Client: The target is an HTH tetR-type domain-containing protein from Croceicoccus: MLGSEPMNAITSEETGTSPRTRYDSPRMAERRVRILKFAHQILAEGGVEAMTINRLSELAEVAPSTIYRGFESKEGVIYQSIVEHMDGIADHLDGVGRPATFDAVEAEYDWIVTELHRDPEYARAIMQLYFSPTIDARARLSMRSVAIGRVEHFLGAMQDAGQLDPRIDPAIACERQVDLEYSVFLNWMQRSLKDESVADALKSAFFLAVAPILAEPARTEALERADAAAKRVAATEAD

The starting nanobody is: DVQLQASGGGSVQAGGSLRLSCVASQNIFSRSLSGWYRQVPGSQRERVALIYGGYAIYAGSVEGRFTISRDNAKNSIYLQMNNLKPEDSAVYYCRASYLRDYWGQGTQVTVSS

Consultant: Every structure and binding change here is a computational prediction, not an observation.

Client: Numbering each chain sequentially, what does the binder change Tyr55Met do? This CDR2 tyrosine rests against target Ala137.

Consultant: It is computed to be favorable and enters the working design. Methionine reaches target Arg138 and Leu141 as well as Ala137, so a flexible chain may follow this helix better than a rigid ring.

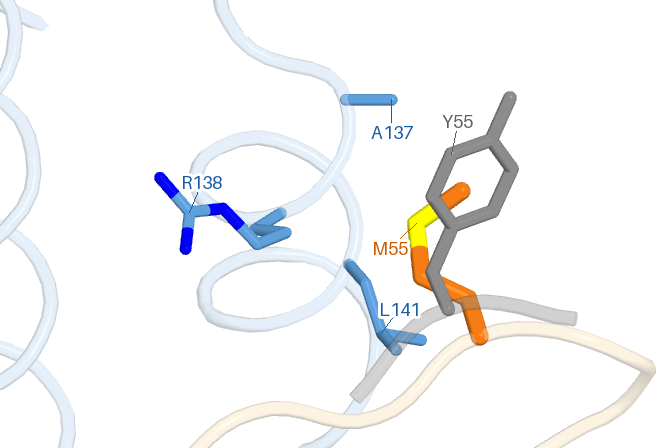
Tyr55Met, with the old side chain gray, the new one orange, and target Ala137, Arg138 and Leu141 blue. Here and below, any dashes link polar atoms that lie close in one sampled model; only those that persist from model to model count as bonds in the text.

Client: And Tyr52Pro in CDR2? The tyrosine touches target Leu141 and Ile148 and hydrogen-bonds to Glu175.

Consultant: That is a large predicted loss, so tyrosine stays. The binder cannot be placed reliably. Proline removes the ring and hydroxyl, and may also distort the loop.

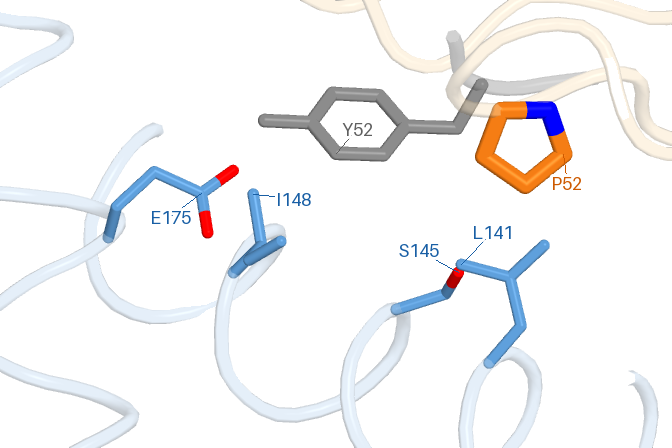
Tyr52Pro beside target Leu141, Ile148 and Glu175.

Client: What about Leu33Ile with Tyr98Gly? Leu33 in CDR1 contacts target Ser145, while Tyr98 in CDR3 hydrogen-bonds to target Asp169.

Consultant: The pair is predicted to improve binding, and both are kept. Ile33 adds target Ile148, and the Gly98 backbone hydrogen-bonds to target Glu152, replacing a bond from binder Ser97. The binder shifts, moving Tyr52 off target Ile148 and onto Arg144 and Ser145. Either change could be responsible.

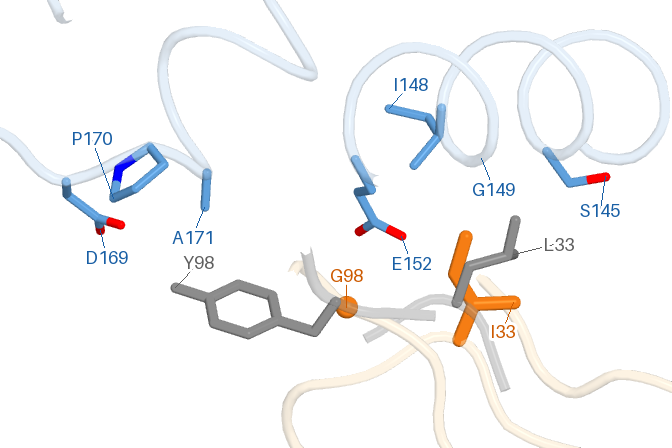
Leu33Ile and Tyr98Gly with target Ser145, Ile148, Glu152 and Asp169.

Client: Binder Tyr52 now lies against target Leu141, Arg144 and Ser145. How does Tyr52Trp fare?

Consultant: It is expected to be a weaker binder and is set aside. Tryptophan adds target Ile148, but the binder moves and its Met55 loses target Arg138. Accommodating the larger ring may cost more here than it returns.

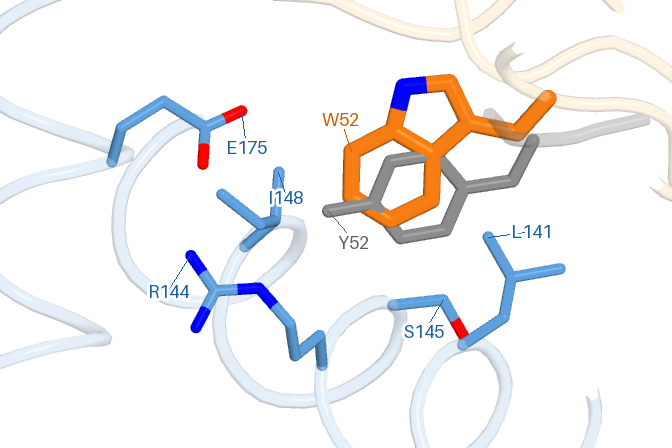
Tyr52Trp among target Leu141, Arg144, Ser145 and Ile148.

Client: And Tyr52Phe, starting from those same contacts?

Consultant: By the model, it is less likely to bind, so the working design stands. Phenylalanine retains only target Leu141, suggesting that the hydroxyl helps seat the ring on this partly polar surface.

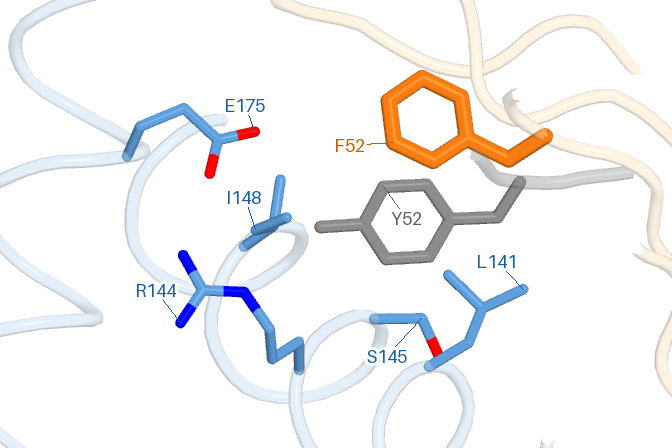
Tyr52Phe with target Leu141, Arg144 and Ser145.

Client: What of Ala56Pro with Gly98Glu? Ala56 in CDR2 touches target Gly16, and Gly98 has its backbone bond to target Glu152.

Consultant: They are computed to be strongly unfavorable, and neither is kept. Pro56 only grazes target Arg138, and Glu98 hardly meets Glu152. Hydrogen bonds form elsewhere, but binder Leu99 loses target Gly156. Proline's rigidity or repulsion between the glutamates could be to blame.

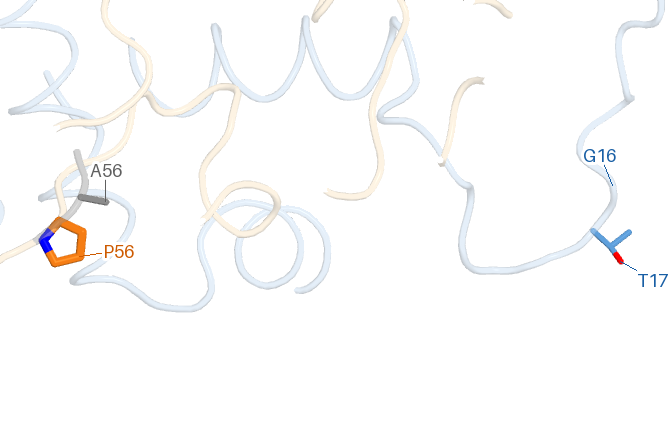
Ala56Pro near target Gly16 and Thr17.

Client: Suppose Tyr52Phe comes with Ile57Phe? Tyr52 sits as before, and Ile57, also in CDR2, contacts target Leu141 and Ser142.

Consultant: This is expected to be a much weaker binder and is dropped. No dependable bound arrangement emerges. Since Tyr52Phe alone costs less, the ring at 57 probably adds harm, perhaps by crowding the helix.

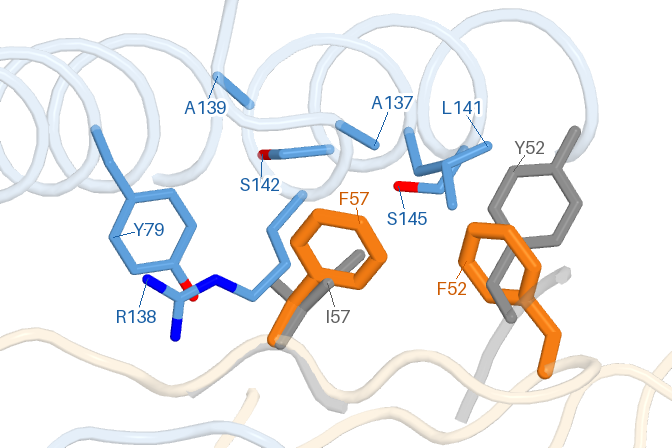
Tyr52Phe and Ile57Phe laid onto the earlier design's pose, with target Leu141, Ser142 and Ser145.

Client: Leu99 in CDR3 nestles among target Leu155, Gly156, Gln159 and Pro170. What does Leu99Val do?

Consultant: It is predicted to impair binding severely, so leucine stays. Valine loses Gly156, and the shifted binder gives up Tyr52's contact with target Ser145 and Tyr58's backbone bond to target Tyr79. Leucine's extra reach likely anchors the loop.

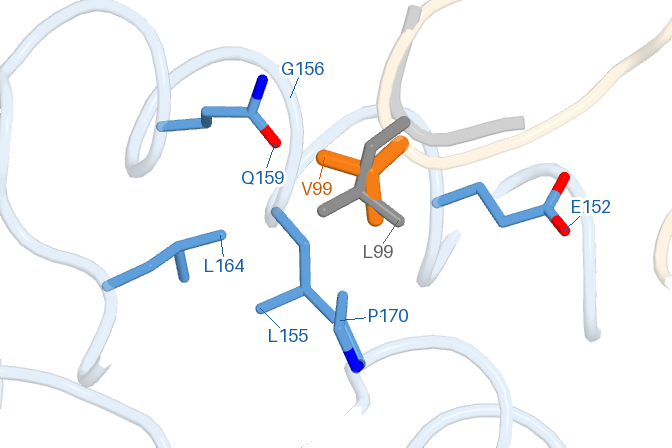
Leu99Val amid target Leu155, Gly156, Gln159 and Pro170.

Client: How about Ile33Trp with Gly53Trp? Ile33 meets target Ser145 and Ile148, while Gly53 in CDR2 just brushes target Leu141.

Consultant: The predicted loss is large, and both are discarded. There is no trustworthy placement to read contacts from, though two bulky rings may simply not fit against the helix.

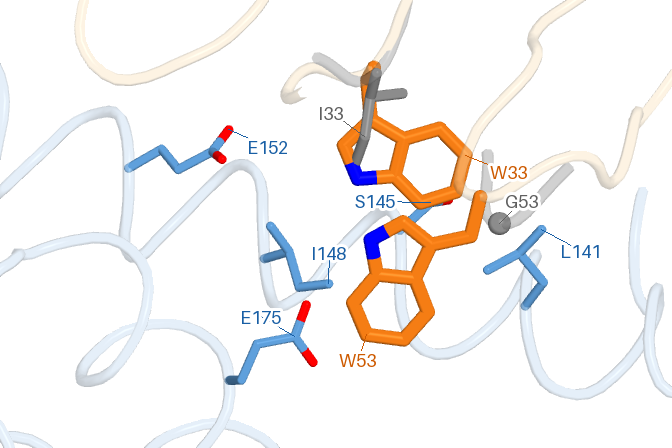
Ile33Trp and Gly53Trp with target Leu141, Ser145 and Ile148.

Client: And Leu99Phe, where the leucine sits between target Leu155, Gly156, Gln159 and Pro170?

Consultant: It is computed to be unfavorable and is not adopted. The ring keeps Leu155 and Pro170 but trades Gly156 and Gln159 for target Ala171 and Cys174. Taken with valine, this suggests that shape matters here beyond hydrophobicity.

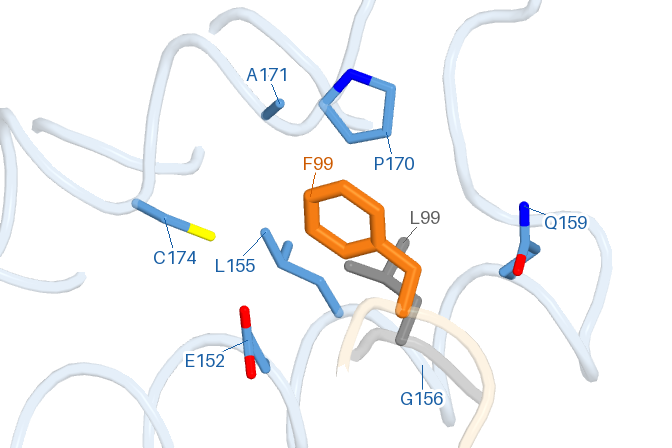
Leu99Phe with target Leu155, Pro170, Ala171 and Cys174.

Client: What happens with Leu50Ile? This CDR2 leucine makes only glancing contact with target Ser145.

Consultant: It gives a predicted gain and joins the working design. Isoleucine is just as peripheral, and the binder shifts, losing Tyr58's backbone bond to target Tyr79. The contacts do not explain this result.

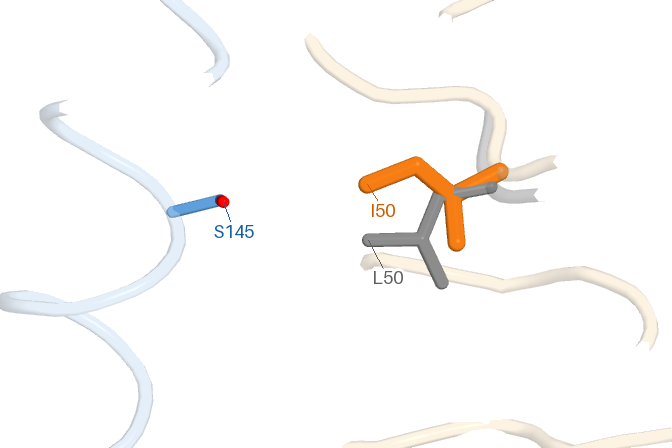
Leu50Ile near target Ser145.

Client: What about Met55Asp with Gly98Tyr? Met55 covers target Ala137, Arg138 and Leu141, and Gly98 bonds to target Glu152.

Consultant: The model makes this variant less likely to bind, so neither carries forward. Asp55 holds only Leu141, while Tyr98 swaps the Glu152 bond for one to target Asp169, and contacts rearrange elsewhere. A short, charged side chain may cover methionine's patch poorly, but this round cannot separate the changes.

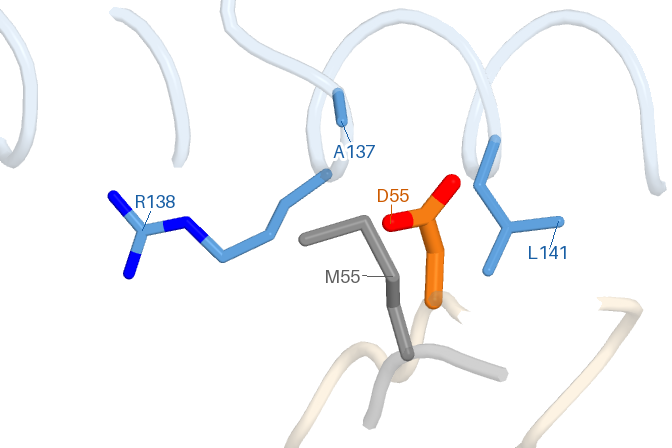
Met55Asp beside target Ala137, Arg138 and Leu141.

Client: And Gly53Lys, at the glycine that skims target Leu141?

Consultant: Predicted binding is essentially unchanged, so the working design keeps glycine. Lysine forms a salt bridge with target Glu175, but the binder moves and Gly98 loses its bond to target Glu152. The effects may cancel.

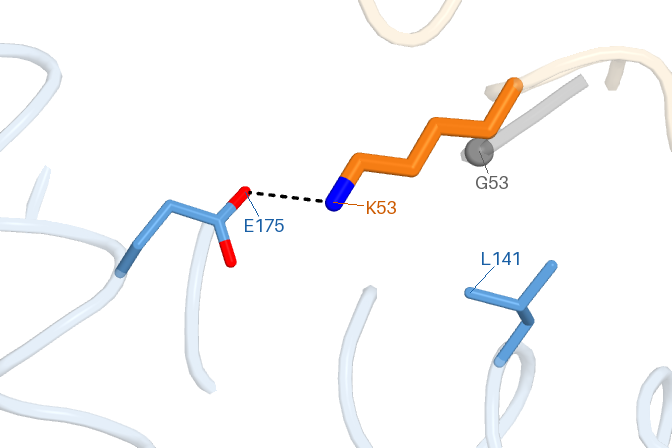
Gly53Lys with target Leu141 and Glu175.

Client: What if Tyr52Trp and Gly53Lys come together? Tyr52 currently touches target Leu141, Arg144 and Ser145 and hydrogen-bonds to Glu175, while Gly53 still skims Leu141.

Consultant: Together they are predicted to improve binding, and both are kept. Trp52 adds target Ile148 but lacks the Glu175 bond. Lys53 forms a salt bridge with Glu175 despite the nearby positive charge of target Arg144, and Gly98 again loses its bond. Neither change helps alone, although tryptophan's solo round precedes Leu50Ile. Plausibly, lysine takes over tyrosine's polar role while tryptophan supplies a broader surface.

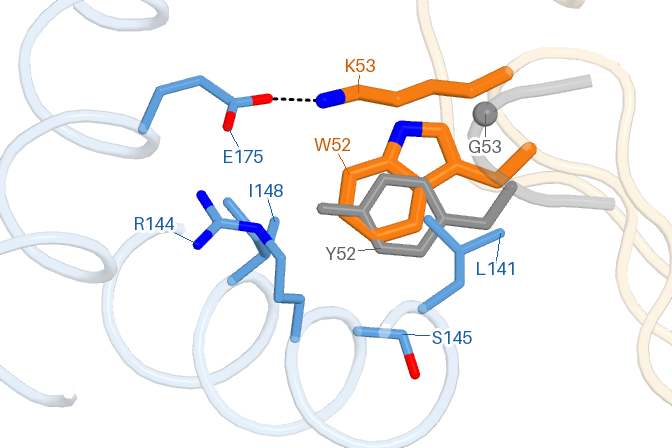
Tyr52Trp and Gly53Lys among target Leu141, Arg144, Ile148 and Glu175.

Client: Which design comes out best overall?

Consultant: The one carrying Leu33Ile, Leu50Ile, Tyr52Trp, Gly53Lys, Tyr55Met and Tyr98Gly. It is expected to be a much stronger binder than the start, with moderate confidence in its modelled interface: DVQLQASGGGSVQAGGSLRLSCVASQNIFSRSISGWYRQVPGSQRERVAIIWKGMAIYAGSVEGRFTISRDNAKNSIYLQMNNLKPEDSAVYYCRASGLRDYWGQGTQVTVSS

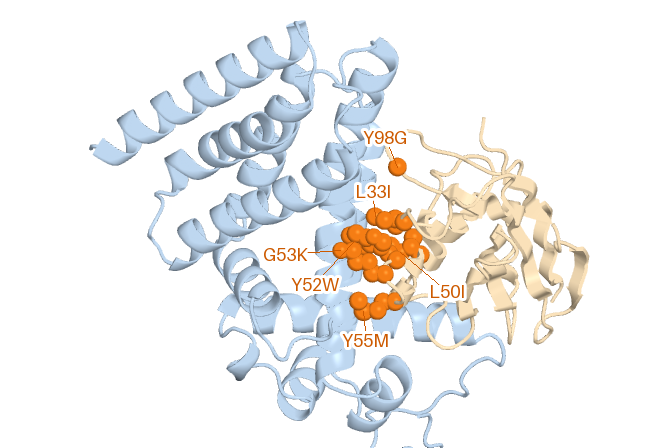
The final complex, with the target pale blue, the binder pale orange and the changed side chains as orange spheres.

Client: So what does this target want from a binder?

Consultant: The predictions favor hydrophobic coverage of the target helix from Ala137 to Ile148, supplied by binder Ile33, Trp52, flexible Met55 and compact Ile57. Tryptophan at 52 is favored only alongside Lys53, which pairs with target Glu175. In CDR3, leucine at 99 fits between target Leu155 and Pro170. Salt bridges from binder Arg47, Glu63 and Arg100 to target Asp87, Arg138 and Asp160, respectively, complete the interface, though no round tests them.

The predictions disfavor proline or phenylalanine at 52, and valine or phenylalanine at 99. From paired changes only, they also caution against large rings at 33, 53 and 57, proline at 56, and acidic residues at 55 and 98.